# Mutating a minibinder against a GAF domain-containing protein

Target, a GAF domain-containing protein: MFAVSENVAYDELERRLRALLRNERDFIANAANFAAFVYHEVSGVNWAGFYLATPTSELVLGPFCGRPACSRLPPGSGVCGAAATNRATLVVDDVDAFADHIACDTASRSEIVVPVFADGSFVGVFDCDSPLPARFTEADRAGLELLLGVFTQSLRQPTSAP

Starting minibinder: SEEEEELRKIRAKLARLAMRILRKREKGDDDDDDDKQEYRELFAELFSYYRDKGKPPTIRIYFDREKGKISVSISN

In silico complex, binder last:
């Protein structure tokens, strides 16, 4: 019951996120604000952040909000690694059910990881955790992918000169 | 279809391997690198059926501890 997403108005969050990221194209700035936005605006989230692609397929910690996490994830390992390797969204209703799970923070019970593409190139994954089981529904997957689209579009938007 | 049957087989292998890994952890054994590599390869095989679909598929994974089963569902 508590793990079912409800009352998250992703359409409204989309509009607010567009306003937040307006006139900025810097990847780090926008990723940091995106992670903080999701952390604070999507109920039941205790960690939200990016793991960024490297030439060796290792993932490195990017901007995030939440408790400290692993700085690097070995290639293909964990939910993030699986999402990265397979270029696929993974929704894990119980992290203990994912046999290749890396427990950087033991408070998490459910997780969604979405691959992120900028200009058609894979740039990393967005990882969102909850201490609630089965927190991330189909509505949350669709909503988070919508918000990530706003983020990636912001990297190419026209800006006033900084 | 042949594709649906193959996907069912891959999901079943994935579930059995996940249970094997979990049982070893419950005994206090360290994770076996060969088991983890096989797990990753099964995921890659599963995803190969969804490659080139225009958008990534969604995989949902949960563990029914009362029944000792891992369930994997896939949607586009």
């Amino acid at each position: 019951m508590f793990a079912v997403s409800e009352n998250v108005a992703y359409d409204e969050l989309e509009r607010r996120l567009r306003a937040l990221l307006r006139n900025e194209r810097d990847f780090i700035a926008n990723a940091a604000n995106f992670a903080a936005f999701v952390y604070h605006e999507v109920s039941g989230v205790n960690w939200a952040g990016f793991y960024l692609a490297t030439p060796t397929s290792e993932l490195v910690l990017g901007p995030f909000c939440g408790r400290p996490a692993c700085s690097r994830l070995p290639p293909g390992s964990g939910v993030c690694g699986a999402a990265a390797t397979n270029r696929a969204t993974l929704v894990v209703d119980d992290v203990d059910a994912f046999a290749d799970h890396i427990a950087c923070d033991t408070a998490s019970r459910s997780e969604i990881v979405v691959p992120v593409f900028a200009d058609g190139s894979f740039v990393g994954v967005f990882d969102c955790d909850s201490p609630l089981p089965a927190r991330f529904t189909e509505a949350d997957r669709a909503g988070l992918e919508l918000l990530l689209g706003v983020f990636t579009q912001s990297l190419r938007q026209p800006t006033s000169a900084p | 279809s042949e594709e649906e049957e193959e996907l069912r087989k891959i999901r079943a292998k994935l579930a059995r391997l996940a249970m094997r890994i979990l049982r070893k952890r419950e005994k206090g054994d360290d994770d076996d690198d060969d088991d983890k590599q096989e797990y990753r390869e099964l995921f890659a095989e599963l995803f190969s059926y969804y490659r080139d679909k225009g958008k990534p598929p969604t995989i949902r994974i949960y563990f029914d501890r009362e029944k000792g089963k891992i369930s994997v569902s896939i949607s586009n």

All structures and binding outcomes described here were predicted by computer, and none was measured.

Round 1. The binder mutations A18→G in helix 1 and R40→H in helix 2 ranked level with the starting design, which remained the reference. Either residue at 18 only grazed target A99. H40 kept the hydrogen bond to the backbone of target G76 and replaced arginine's salt bridge to target D100 with a hydrogen bond, perhaps an adequate substitute.

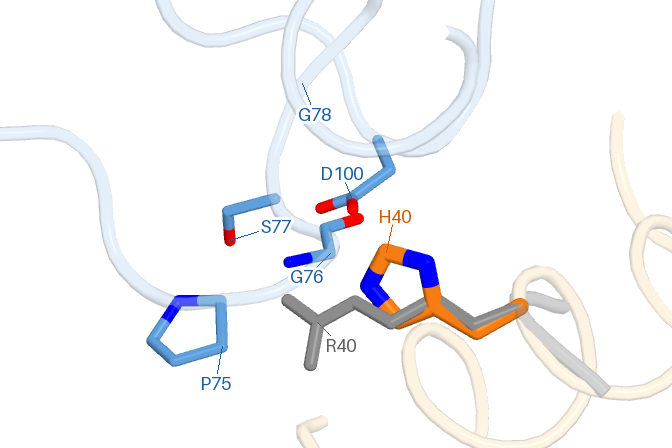
R40→H beside target G76, S77 and D100, with the old side chain gray, the new one orange and the target's residues blue. Only one of the repeated predictions is pictured each time, with dashes for its possible hydrogen bonds; only those that persist from model to model count as bonds in the text.

Round 2. T58→D, in binder strand 1, was computed to be unfavorable and was dropped. Threonine had packed against target R141 and hydrogen-bonded to it. Aspartate might seem a natural partner for arginine, but the complex could not be modelled reliably. One possible reason is that aspartate suits a β-strand much less than threonine does.

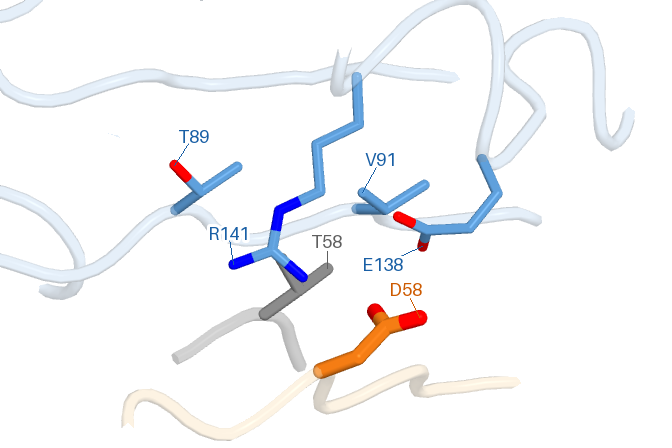
T58→D with target T89, V91, E138 and R141.

Round 3. R40→Y ranked worse, so the reference stood. Arginine had reached target G76, S77 and D100, and a rigid, neutral ring may fit that polar loop poorly. With no dependable pose for the mutant, the cause remained uncertain.

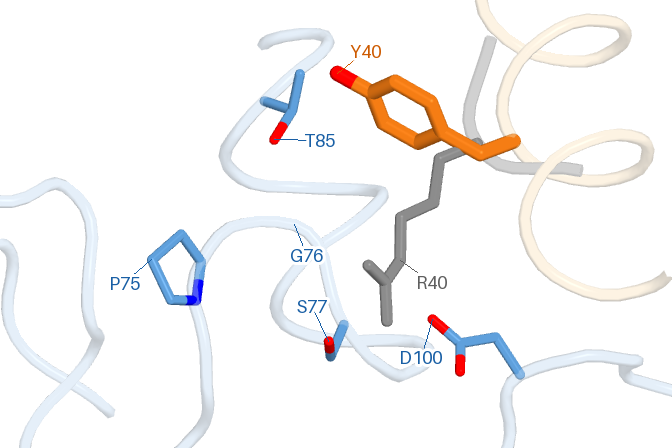
R40→Y near target G76, S77 and D100.

Round 4. Y39→F, in helix 2, made no appreciable difference and was not kept. The ring still lay against target F98 and A99, but lost its contact with D100 and the hydrogen bond to the A99 backbone. The tyrosine hydroxyl therefore seemed dispensable.

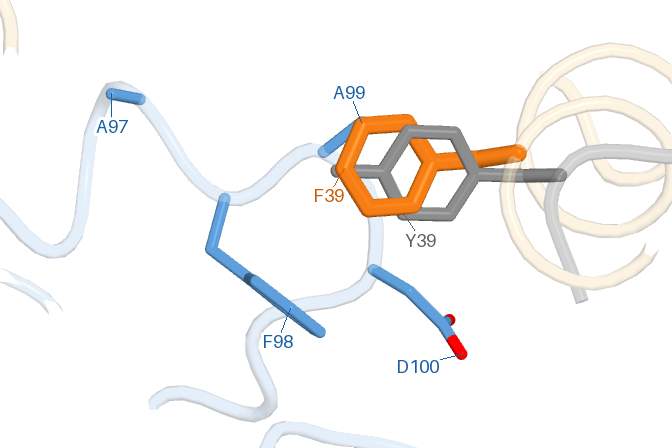
Y39→F with target F98, A99 and D100.

Round 5. With P57→L, in the loop before strand 1, the design tied with the reference, which stayed. Proline had only brushed target A88 and T89. Leucine formed a backbone hydrogen bond with T89, but this brought no computed benefit.

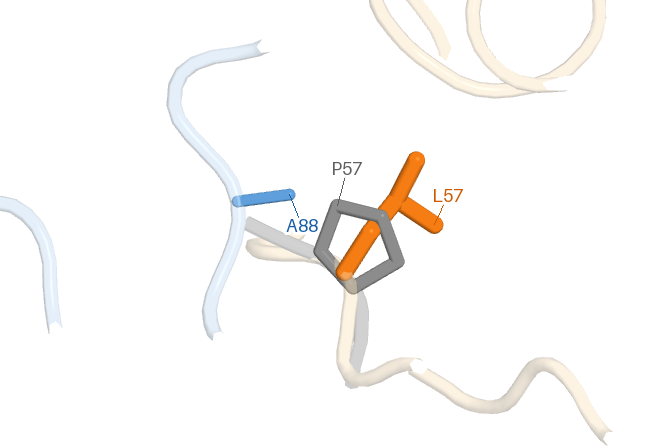
P57→L beside target A88.

Round 6. I61→H, in strand 1, was neutral by the score and was set aside. Histidine preserved the backbone hydrogen bonds to target V91 and D93 and the packing on F98, while losing touch with A97. Strand pairing uses main-chain atoms, which may explain the tolerance.

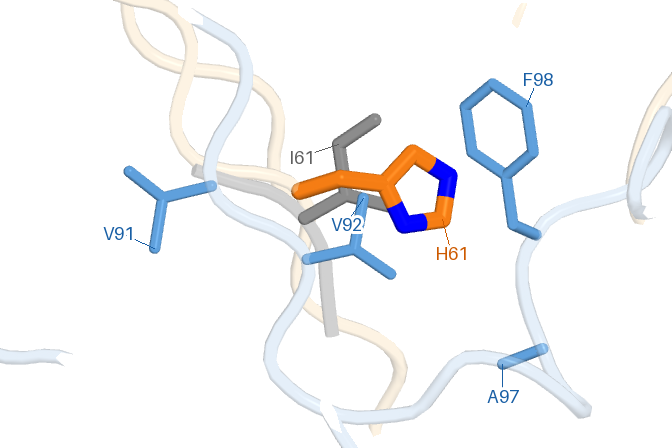
I61→H among target V91, V92, A97 and F98.

Round 7. R40→Y together with Y62→K, in strand 1, ranked about the same as the reference and did not replace it. Y40 held no lasting contact with the target, and K62 only skimmed target D93, where tyrosine had packed. Since R40→Y alone had ranked worse, lysine may have compensated through its charge near that aspartate, although the contacts did not show this.

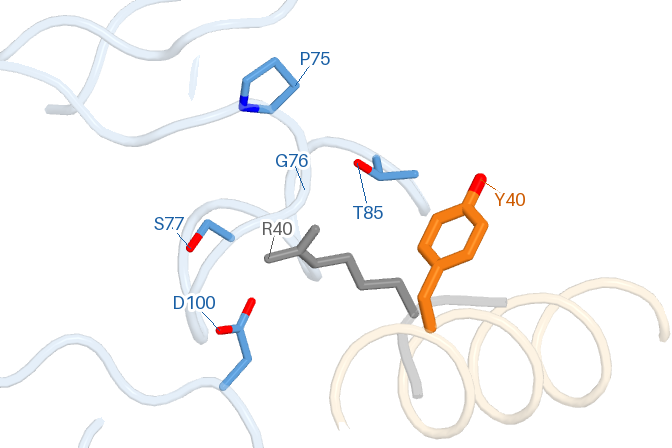
R40→Y with target G76, S77, T85 and D100.

Round 8. Y39→M ranked far better and became the reference. Methionine kept the packing on target F98 and A99, giving up the D100 contact and the hydrogen bond to A99. Meanwhile, binder A18, I21 and L22 all came to rest on target A97. Phenylalanine had brought no such gain, so a slim, flexible side chain probably let helix 1 settle against this loop.

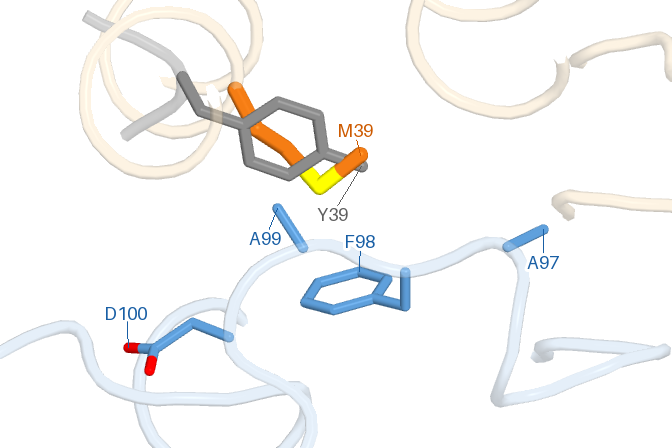
Y39→M against target A97, F98, A99 and D100.

Round 9. The strand 1 pair Y62→K and F63→L was superior by the score and was carried forward. K62 packed against target D93 as tyrosine had. F63 had only just reached D93, whereas L63 hydrogen-bonded to it through its backbone. That bond may have secured the end of the strand, but neither mutation was tested alone.

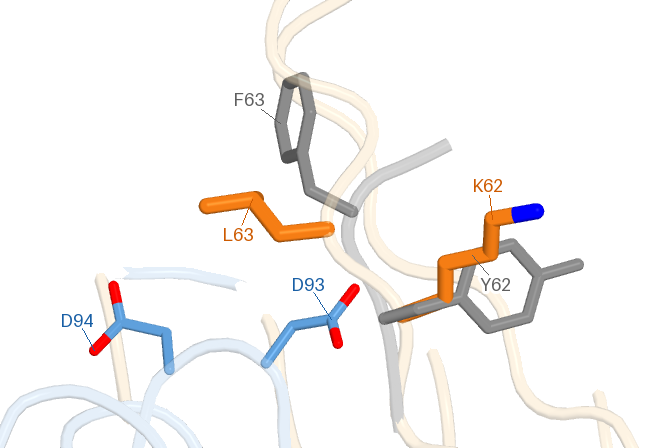
F63→L and Y62→K beside target D93 and D94.

Round 10. R25→E in helix 1, with I59→M and I61→K in strand 1, was computed to be strongly unfavorable and was discarded. No trustworthy pose emerged. In the reference, R25 hydrogen-bonded to the backbone of target V95, D96 and F98, and both isoleucines paired with the target's strand. Glutamate near D96 and lysine against F98 were plausible liabilities, though their effects could not be separated.

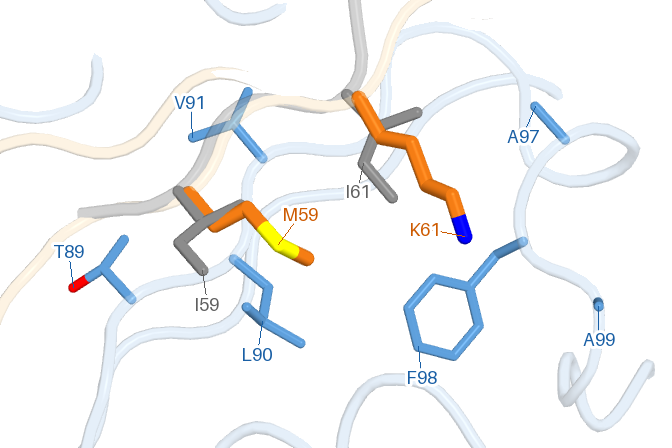
I61→K and I59→M with target T89, L90, V91 and F98.

Round 11. Combining M39→L and R40→Y ranked far worse, leaving the reference unchanged. L39 still packed on target F98 and A99. Y40 gave up arginine's hydrogen bond to target S77 and its salt bridge to D100, and merely grazed T85. Those losses may have mattered, but leucine's branched shape could also have contributed.

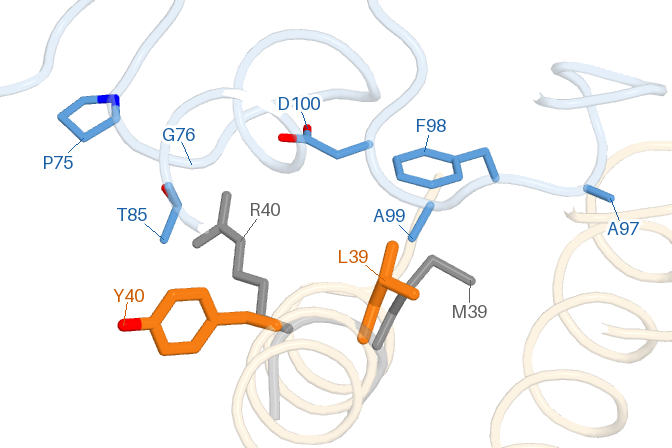
M39→L and R40→Y with target T85, F98, A99 and D100.

Round 12. F43→M, in helix 2, left the ranking essentially unchanged and was not adopted. Methionine kept the contact with target F98 and exchanged A82 for L90. This hydrophobic patch apparently did not require an aromatic partner.

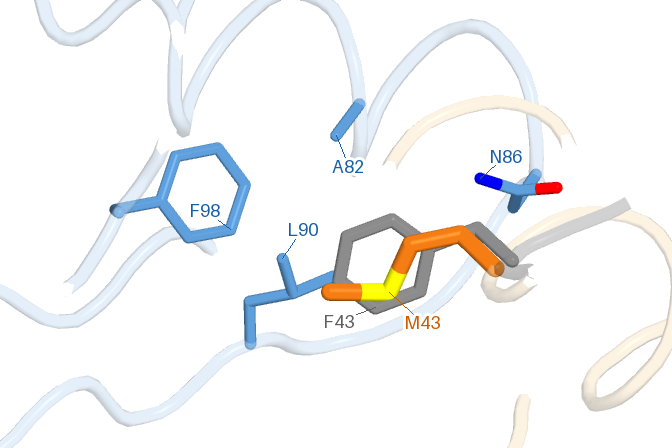
F43→M among target A82, L90 and F98.

Round 13. K36→E in helix 2, with P56→E in the loop before strand 1, was inferior by the score and was rejected. The salt bridge from K36 to target D100 gave way to two negative charges close together. E56 still touched target F117 but lost proline's contact with P115. Either charge repulsion or poorer nonpolar packing could account for the decline.

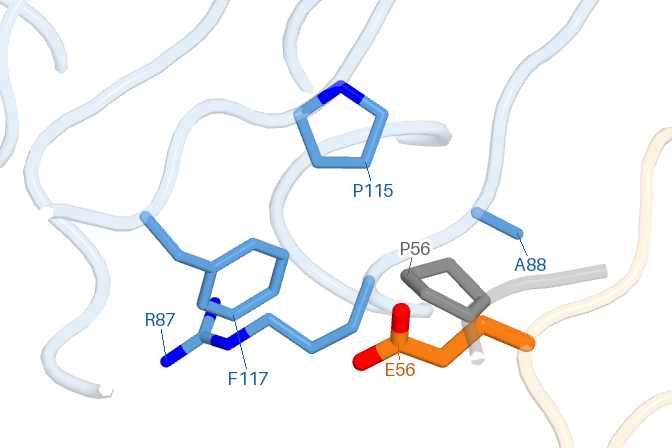
P56→E near target A88, P115 and F117.

Round 14. M39→L, joined by the loop mutations K55→R and R65→V, ranked far worse and was not retained. The complex could not be placed with confidence. R55 preserved a positive charge that had sat near target R141, and V65 shortened a side chain that had packed on target P133. M39→L had now appeared in two large setbacks, which cast suspicion on it without isolating it.

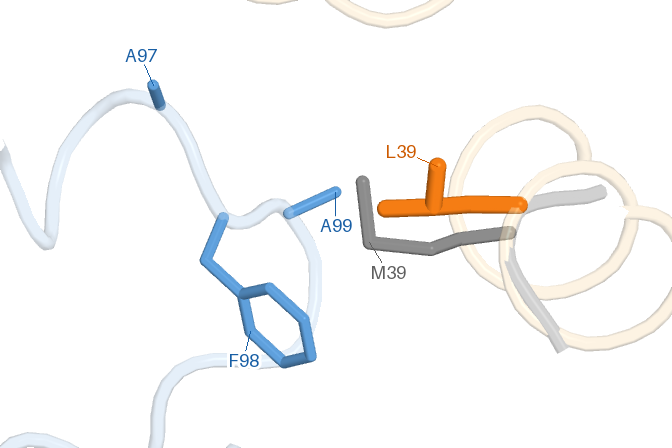
M39→L beside target A97, F98 and A99.

Round 15. I21→M and R25→K in helix 1, plus G68→E in strand 2, were computed to be unfavorable, and the reference held. M21 kept only target A99, losing A97 and F98, while K25 retained none of arginine's contacts. Position 68 had no stable target contact before or after. Binder A18 and L22 also left A97, suggesting that helix 1 had loosened from the loop.

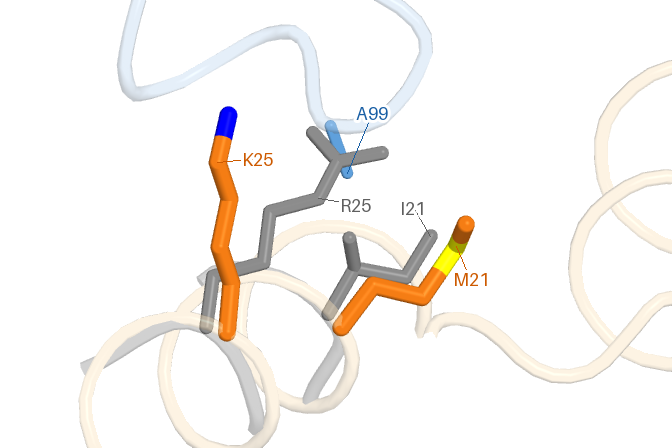
R25→K and I21→M near target A99, with the old binder laid onto the new pose.

Round 16. R25→K alone ranked on a par with the reference and was not carried forward. Lysine packed on target D96 without arginine's hydrogen bonds to the target backbone, so those bonds seemed nonessential. The previous round's decline therefore probably involved I21→M, G68→E or the combination.

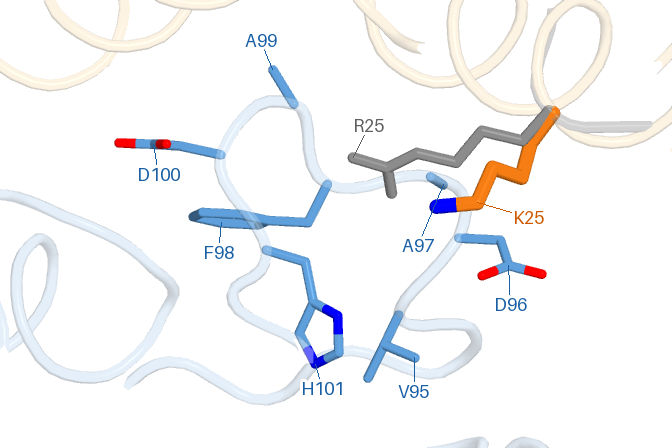
R25→K beside target V95, D96, A97 and F98.

Round 17. F43→M and F47→V in helix 2, with I59→V in strand 1, ranked better and became the reference. M43 packed on target L90 and F98, and V47 kept target N86 while releasing A88. V59 retained the backbone bonds to target T89 and V91 and added packing on L90. F43→M alone had been neutral, so the gain probably needed at least one valine, perhaps because smaller side chains fitted together better around L90.

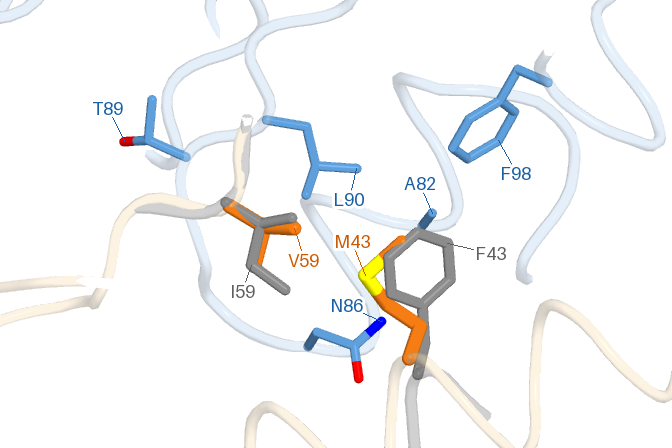
F43→M and I59→V with target A82, N86, T89, L90 and F98.

This last reference was the best design overall. It carried Y39→M, F43→M, F47→V, I59→V, Y62→K and F63→L, ranked far better than the start, and had a confidently predicted interface.

Final minibinder: SEEEEELRKIRAKLARLAMRILRKREKGDDDDDDDKQEMRELMAELVSYYRDKGKPPTVRIKLDREKGKISVSISN

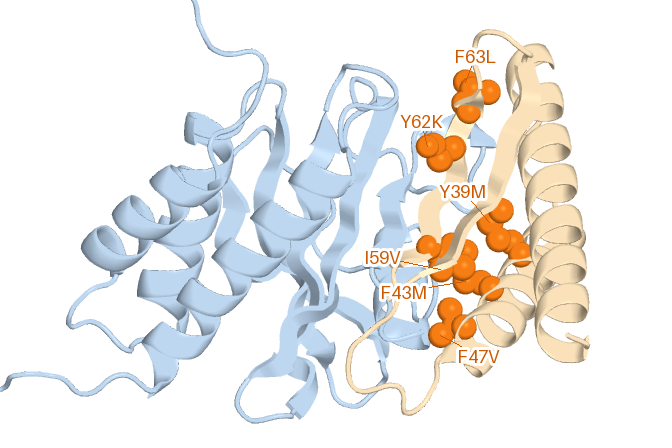
The final complex, with the target pale blue, the binder pale orange and the side chains that differ from the start as orange spheres.

For this target, the predictions favor a binder strand whose backbone, from positions 57 to 63, pairs with target T89, V91 and D93. They support threonine at 58 against target R141, valine at 59 over L90 and a side chain at 61 that packs on F98, with K62 and L63 taken together. Proline at 56 supplies nonpolar contact with target P115 and F117.

They also favor modestly sized hydrophobic side chains on the helices. Methionine at binder position 39, against target F98 and A99, gave the clearest single gain. A18, I21 and L22 cover target A97, while M43 and V47, as a set with V59, cover target N86, L90 and F98. Positive side chains suit the acidic loop around them: arginine or lysine at 25 near target D96, and K36 and R40 near D100.

The predictions argue against an aromatic ring at binder position 39, aspartate at 58 and tyrosine at 40. More tentatively, since these were seen only in combinations, they discourage leucine at 39, methionine at 21, lysine at 61 and glutamate at 25, 36 or 56.